Interviewer: The target is a Streptomyces RelE family toxin from a type II toxin-antitoxin system.

Target sequence: MPLVLSRAAARALQRLERSDAREHARIREHLAEIEADPTGRHSTALVHLRGRRSRCGAWRLMYDLGDPIRVRTISHRRNAYAQKG

Starting nanobody: QVQLVESGGSLVQPGGSLRLSCAASGRSFSSYAMGWFRQAPGKEREFVAAINRRGNYTNYADSAKGRFTLSRDNTKNTVYLQMNSLKPDDTAVYYCAAILFMTEDDEESLADYWGQGTQVTVSS

Backbone model:
């Protein structure tokens, strides 16, 4: 199932590339994991029908199942927790 | 690191067909989605088509739907754009791009690598 990034997720990934190349690489690998297995052990269902959350270290990736899979946000745990998202 | 080289651009008559190729060298070709963009004289560069890294999902601009077919061969590290029913409005330099993940807006600014371009001219 193909994966696409929202504008917000893409910008977050671009910012991460500039600020922390190792974390950027880890997030890239995790996006590939989501694309390959979107509902696997790494993933938690959210309240709304198609919503999923996945964690990569201190980062949270929120995405919606579909054709394509849409990654809504990529955020640091501290920021995601503070936003009650 | 990926280097991209387009080929196959030519002068063709309206209604003709042309197949563009984009050969990639370097590692990790199969890790990228691949896209084609084009820029006509006096116009901004525009999206034409993209294919995901596995080759099982494609997206086409409205101007390309039904006439162009994008495919990839990961064993040859090559992407192909088959262009049929060509029109004068298809005249442009065509660029191949490697994109880590496709975006919902087909944003060219997220492409990691670009080719040099190949000229397609459709003249009556």
């Amino acid at each position: 199932m193909p994966l696409v990034l929202s504008r917000a997720a893409a910008r977050a990934l671009q910012r991460l590339e500039r600020s922390d190349a190792r974390e950027h690489a880890r997030i890239r690998e995790h996006l590939a994991e989501i694309e390959a297995d979107p509902t696997g052990r790494h993933s938690t269902a959210l309240v709304h029908l198609r919503g999923r959350r996945s964690r990569c270290g201190a980062w949270r990736l929120m995405y919606d199942l579909g054709d394509p899979i849409r990654v809504r946000t990529i955020s640091h745990r501290r920021n995601a927790y503070a936003q009650k998202g | 690191q990926v280097q991209l080289v387009e080929s196959g651009g030519s002068l063709v008559q309206p209604g003709g067909s042309l197949r563009l190729s984009c050969a990639a060298s370097g590692r990790s070709f199969s890790s990228y989605a691949m896209g084609w963009f084009r820029q006509a004289p006096g116009k901004e560069r525009e999206f034409v088509a993209a294919i995901n890294r596995r080759g099982n999902y494609t997206n086409y601009a409205d101007s390309a739907k039904g006439r162009f077919t994008l495919s990839r061969d990961n064993t040859k590290n090559t992407v192909y754009l088959q262009m049929n029913s060509l029109k004068p409005d298809d005249t442009a330099v065509y660029y191949c791009a490697a994109i880590l993940f496709m975006t919902e807006d087909d944003e060219e600014s997220l492409a990691d690598y670009w080719g040099q371009g190949t000229q397609v001219t459709v003249s009556s």

Designer: All structures and outcomes here come from computed models of the interface, so they are predictions, not measurements.

Interviewer: What does Leu110Gly, in the binder's CDR3 loop, do?

Designer: The starting design, our reference, has no reliable pose, so Leu110 has no assignable partners. The variant is predicted to bind worse. Glycine removes the side chain and loosens the backbone, but with this pose also uncertain, contacts cannot explain the loss.

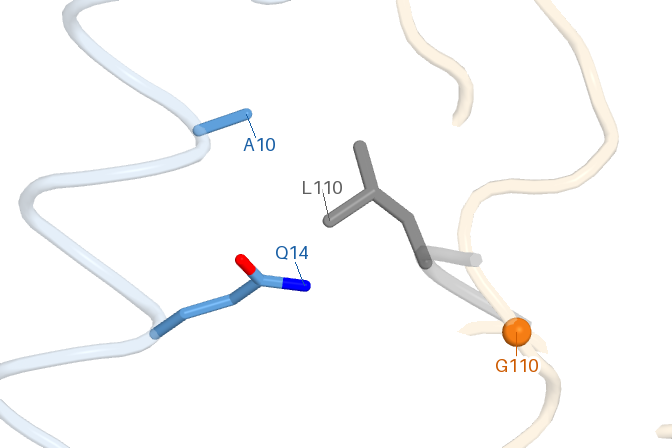
Leu110Gly beside target Ala10 and Gln14, with the old side chain gray, the new one orange and target residues blue. Here and below, any dashes link polar atoms that lie close in one sampled model; a bond that most other predictions lack is treated as absent in the text.

Interviewer: And Tyr57Ile, in CDR2?

Designer: What Tyr57 touches is unclear. Predicted affinity decreases. An aromatic ring and its hydroxyl give way to a branched hydrocarbon, and the binder's placement stays unresolved.

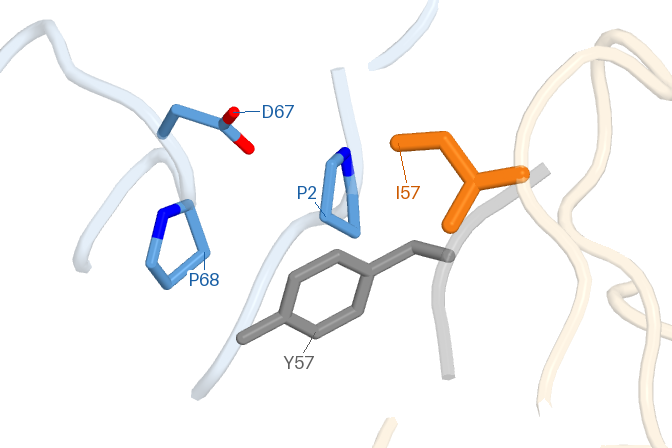
Tyr57Ile with target Pro2, Asp67 and Pro68.

Interviewer: What about a positive charge in CDR3, with Leu110Arg?

Designer: Replacing the unplaced leucine this way is predicted to diminish binding. No dependable pose emerges to show what the charge meets.

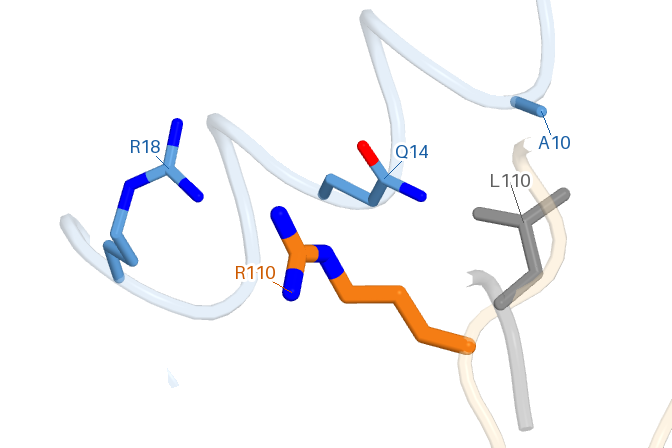
Leu110Arg with target Ala10, Gln14 and Arg18.

Interviewer: How does Arg53Trp in CDR2 fare together with Glu104Asp in CDR3?

Designer: Neither original residue has trustworthy contacts. The modelled interaction gets weaker. One swap trades charge for aromatic bulk and the other shortens an acid, but the pose remains uncertain and their effects are inseparable.

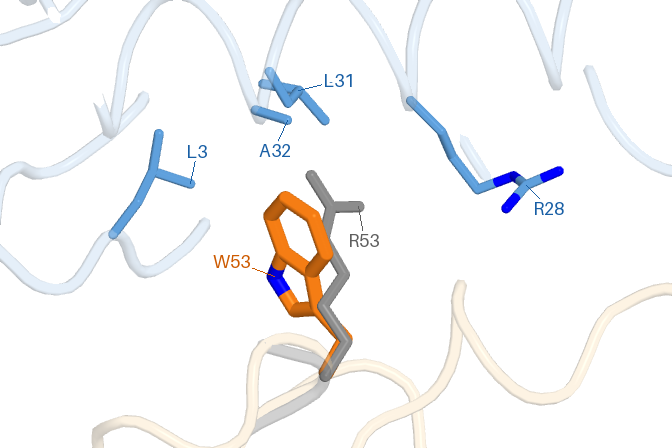
Arg53Trp with target Leu3, Arg28, Leu31 and Ala32, the old binder laid onto the new pose.

Interviewer: In CDR1, what comes of Tyr32Leu?

Designer: Tyr32's partners are likewise unknown. The swap is expected to reduce affinity. Leucine is hydrophobic but lacks the ring and hydroxyl, and no firm pose tells us whether either matters.

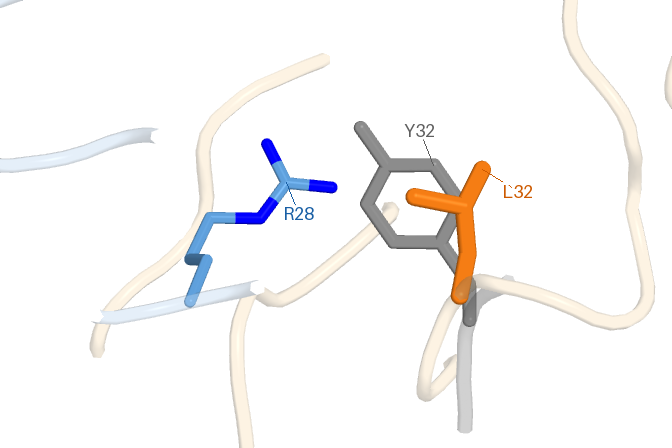
Tyr32Leu with target Arg28.

Interviewer: And Met102Ala, in CDR3?

Designer: Met102 cannot be placed against the target. This variant is predicted to bind worse. It loses a long, flexible nonpolar side chain, though the unsettled model offers no structural reason.

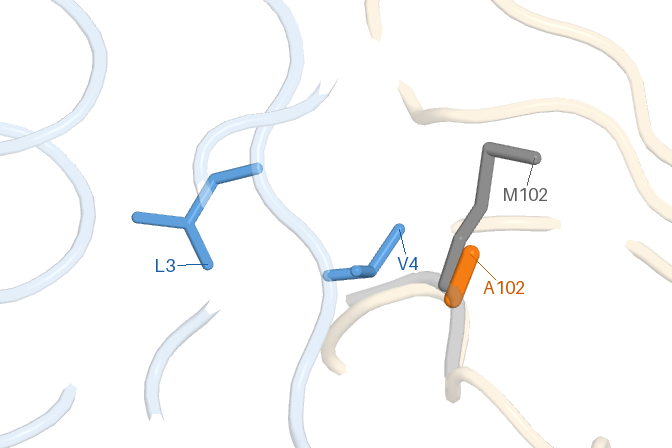
Met102Ala with target Leu3 and Val4.

Interviewer: What happens with Arg54Ala, in CDR2?

Designer: Arg54 has no established partner, and predicted affinity stays about the same. The pose is still doubtful. The charge seems dispensable in this background, and the swap is not kept.

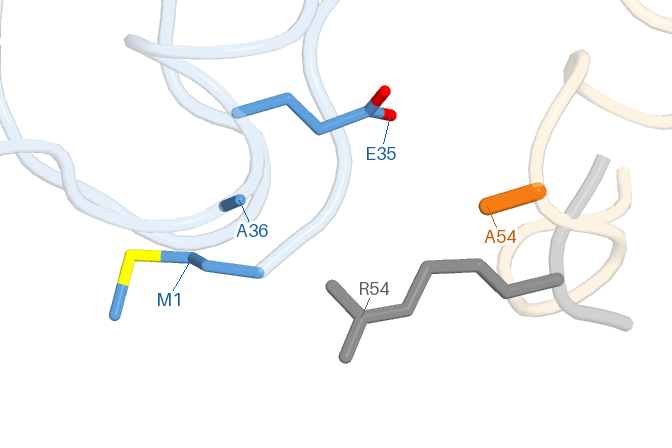
Arg54Ala with target Met1, Glu35 and Ala36.

Interviewer: What about a ring in CDR3, through Leu110Tyr?

Designer: Against leucine, whose contacts remain undefined, the modelled interaction gets weaker. Tyrosine adds bulk and a polar tip, without yielding a pose reliable enough to interpret.

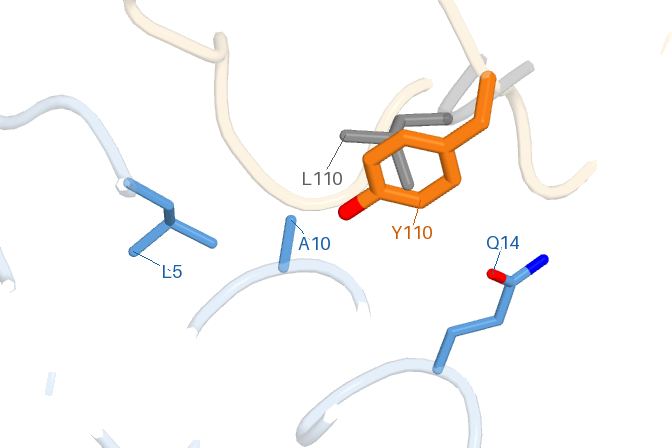
Leu110Tyr with target Leu5, Ala10 and Gln14.

Interviewer: And Leu100Asp, also in CDR3?

Designer: Leu100 has no assignable contacts either. The swap is predicted to boost binding greatly, and this variant becomes the reference. There is now a credible pose, in which binder Asp100 forms a salt bridge and a backbone hydrogen bond with target Arg28, plus a hydrogen bond to target His24. A short acid plausibly anchors the loop against these helical residues, outweighing repulsion from the target's nearby Glu17.

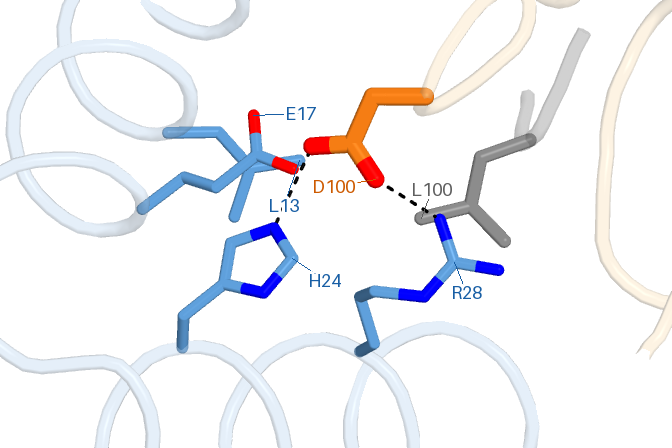
Leu100Asp with target Leu13, Glu17, His24 and Arg28.

Interviewer: How about Asp100Pro with Thr103Val, both in CDR3?

Designer: Asp100 holds target His24 and Arg28, while Thr103 grazes target Val4, Leu5 and Ala10. Predicted affinity decreases. Binder Pro100 and Tyr32 now rest against target Arg28, and binder Val103 against target Ala10. That packing probably cannot replace the lost salt bridge and hydrogen bonds, although neither swap is isolated.

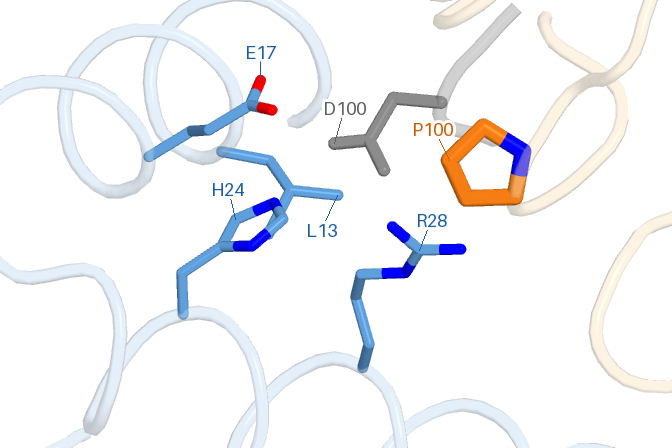
Asp100Pro with target Leu13, Glu17, His24 and Arg28.

Interviewer: What if Ser31Glu in CDR1 accompanies Asp100Tyr?

Designer: Ser31 makes a backbone hydrogen bond to target Arg28, the salt-bridge partner of binder Asp100. The pair is expected to reduce affinity. Binder Glu31 takes over the bridge, while Tyr100 lies against target Leu13, His24 and Arg28 and hydrogen-bonds to that arginine. This suggests that where the acid sits matters, beyond simply pairing the charge.

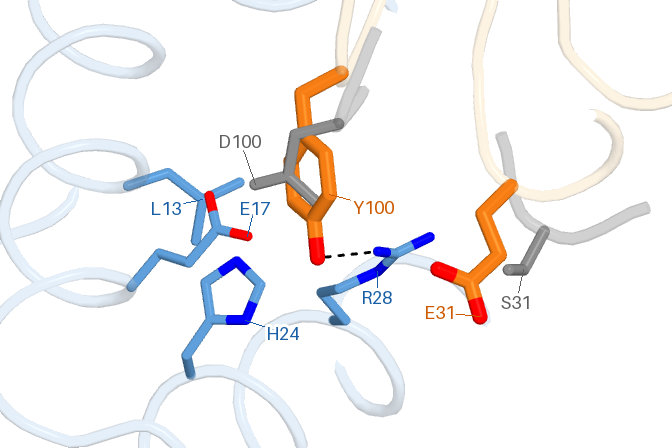
Asp100Tyr and Ser31Glu with target Leu13, Glu17, His24 and Arg28.

Interviewer: And Arg53Ile with Glu104Leu?

Designer: Binder Arg53 forms a salt bridge with target Glu35. Binder Glu104 bonds backbone to backbone with target Leu5, leans on target Ser6 and Arg70, and pairs with the latter's charge. The variant is predicted to bind far worse, and its pose becomes unreliable. Nonpolar side chains cannot make those salt bridges, which may explain it, though either swap could dominate.

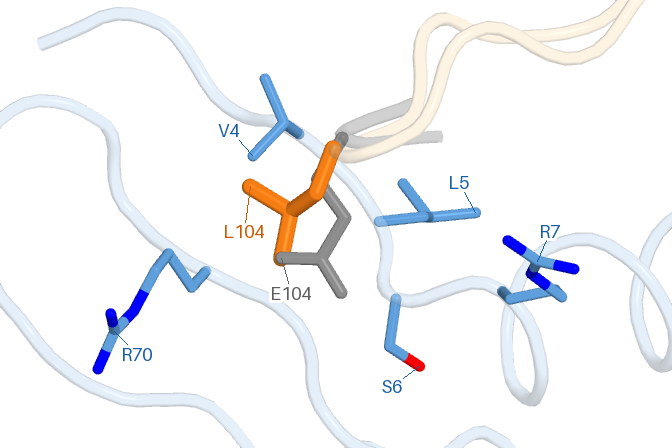
Glu104Leu with target Val4, Leu5, Ser6, Arg7 and Arg70.

Interviewer: What do Thr103Val and Leu110Phe do together?

Designer: Thr103 only brushes target Val4, Leu5 and Ala10, and Leu110 sits against that same alanine. The combination is expected to enhance affinity and becomes the reference. Val103 remains a light contact, whereas Phe110 spreads across target Arg7, Ala10, Arg11 and Gln14. Binder Glu107 loses its salt bridge to target Arg7. Broader coverage of the helix may compensate, but phenylalanine cannot take sole credit. Nor is a ring sufficient, since tyrosine here lowers predicted affinity in the starting background.

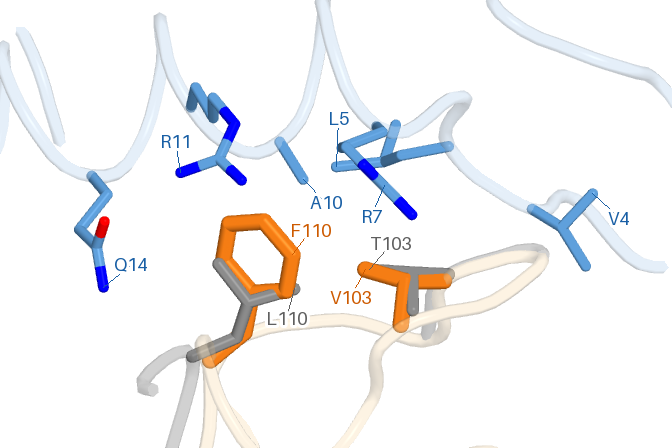
Leu110Phe and Thr103Val with target Val4, Leu5, Arg7, Ala10, Arg11 and Gln14.

Interviewer: How does Arg53Lys fare with Asp100Leu?

Designer: Arg53 pairs with target Glu35 while lying near the like charge of target Arg28, and Asp100 engages target His24 and Arg28. The modelled interaction gets much weaker, and the binder can no longer be placed with confidence. Lysine preserves its position's charge, so losing the acid is the likelier cause, but that is an inference.

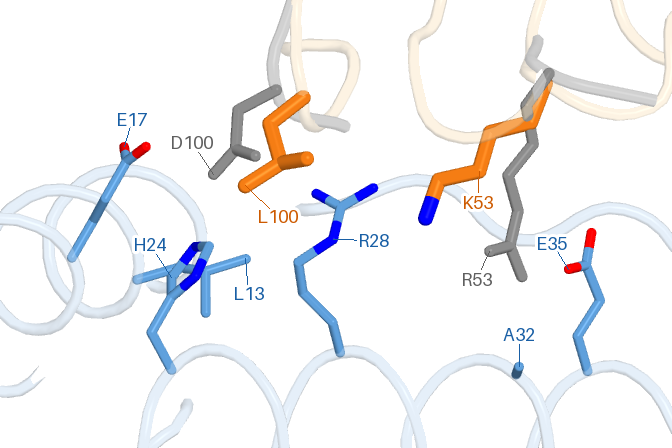
Asp100Leu and Arg53Lys with target His24, Arg28 and Glu35, the variant laid onto the earlier design's pose.

Interviewer: What about Arg54Lys in CDR2 with Asp112Glu in CDR3?

Designer: Arg54 has a salt bridge to target Glu35, and Asp112 lies near another acid, target Glu17. Predicted affinity increases, so both swaps enter the reference. Lys54 keeps the bridge and also nestles against target Glu35, while Glu112 still faces a like charge. Elsewhere, binder Phe101 gains contact with target Leu13. With the charges conserved, a closer fit seems plausible, though it cannot be assigned to either swap.

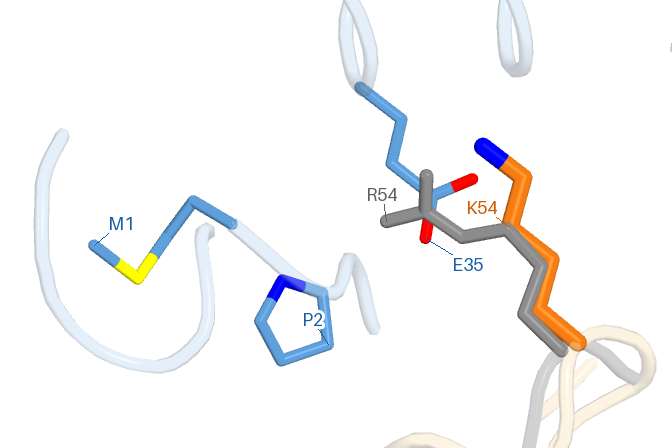
Arg54Lys with target Met1, Pro2 and Glu35.

Interviewer: And Asn56Thr in CDR2 with Asp100Leu?

Designer: Asn56 just reaches target Pro2, and Asp100 has its polar links to target His24 and Arg28. These swaps are predicted to diminish binding sharply. Thr56 finds no consistent partner, and Leu100 settles against target Leu13. Binder Phe101 shifts from that leucine to target Arg28, binder Met102 gains target Val4 as binder Tyr57 loses it, and binder Lys54 loses its salt bridge. Removing the acid may unsettle both loops, though threonine could contribute.

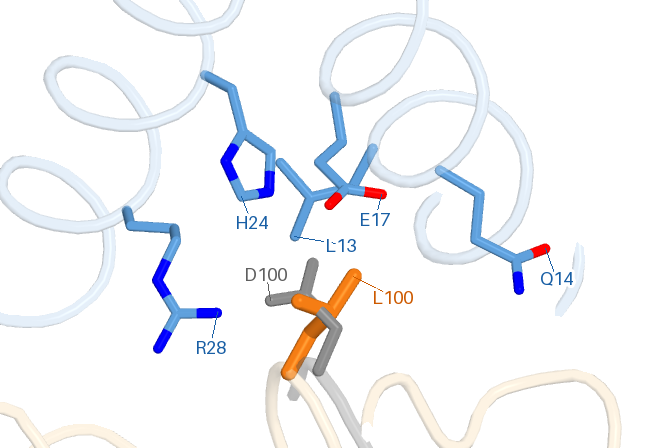
Asp100Leu with target Leu13, Gln14, Glu17, His24 and Arg28.

Interviewer: What comes of Asp100Leu with its neighbour, Phe101Ile?

Designer: Beside Asp100's links to target His24 and Arg28, Phe101 fits against target Leu3, Leu5, Leu13 and Leu31. Predicted affinity decreases greatly. Leu100 meets target Glu17 and retains only the backbone hydrogen bond to target Arg28, while Ile101 exchanges target Leu3 for that arginine. Binder Met102 gains target Val4, and binder Glu107 regains its bridge to target Arg7. Those additions apparently cannot offset losing the acid and the ring together.

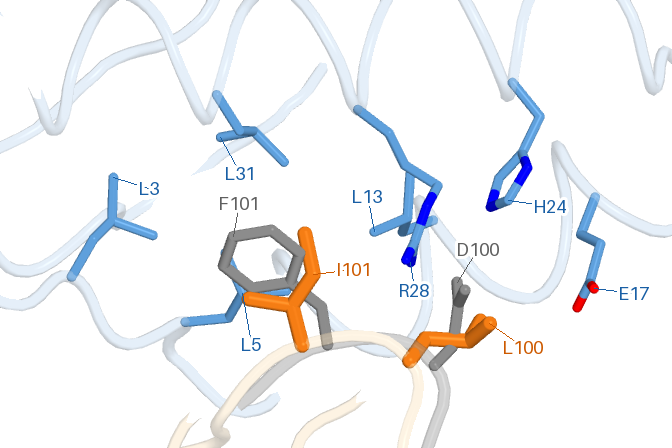
Phe101Ile and Asp100Leu with target Leu3, Leu5, Leu13, Glu17, His24, Arg28 and Leu31.

Interviewer: And Asp100Leu with Phe110Ala?

Designer: Asp100 grips target His24 and Arg28, and Phe110 covers the target helix around Ala10. The variant is predicted to bind much worse. Leu100 scarcely reaches target Arg28, Ala110 has no stable contact, and binder Lys54 loses its bridge to target Glu35. The likely cost is giving up a polar anchor and a packing surface at once.

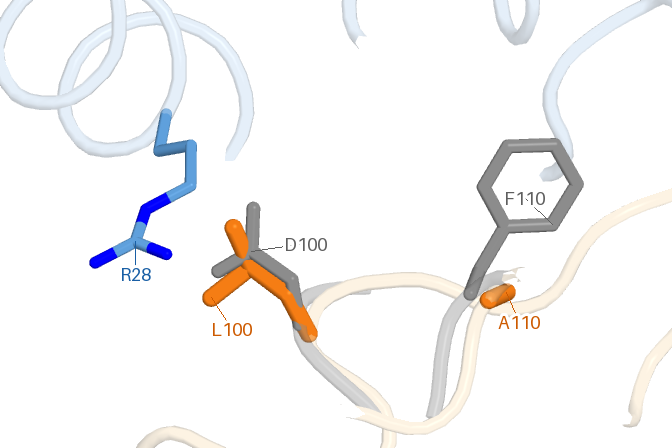
Asp100Leu and Phe110Ala with target Arg28, the old binder laid onto the new pose.

Interviewer: Which design comes out best overall?

Designer: The one carrying Arg54Lys, Leu100Asp, Thr103Val, Leu110Phe and Asp112Glu. It has a confidently modelled interface and is predicted to bind far better than the start.

Its sequence: QVQLVESGGSLVQPGGSLRLSCAASGRSFSSYAMGWFRQAPGKEREFVAAINRKGNYTNYADSAKGRFTLSRDNTKNTVYLQMNSLKPDDTAVYYCAAIDFMVEDDEESFAEYWGQGTQVTVSS

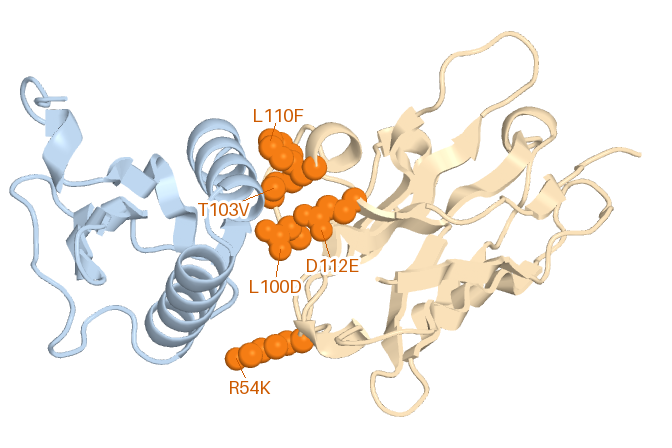
The whole final complex, with the target pale blue, the binder pale orange and side chains that differ from the start as orange spheres.

Interviewer: So what does this target want from a binder?

Designer: Most clearly, the predictions favor a short acid at binder position 100, facing target His24 and Arg28. That is the only improvement traced to a single swap. They also favor hydrophobic rings in CDR3, with Phe101 on the target's leucine cluster and Phe110 across its helix at Ala10, though the evidence there comes from paired swaps.

Around these, the favored design matches charges: binder Arg53 and Lys54 meet target Glu35, binder Glu104 meets target Arg70, and binder Asp105 and Asp106 meet target Arg7. The backbones of binder Met102 and Glu104 hydrogen-bond to the target strand at Leu5, and binder Tyr57 covers target Pro2, Val4 and Pro68.

The predictions argue against trading the binder's Asp100 for leucine, proline or tyrosine, or making positions 53 and 104 nonpolar together. Shrinking Phe101 or Phe110 also looks risky, although those swaps appear only alongside loss of the acid.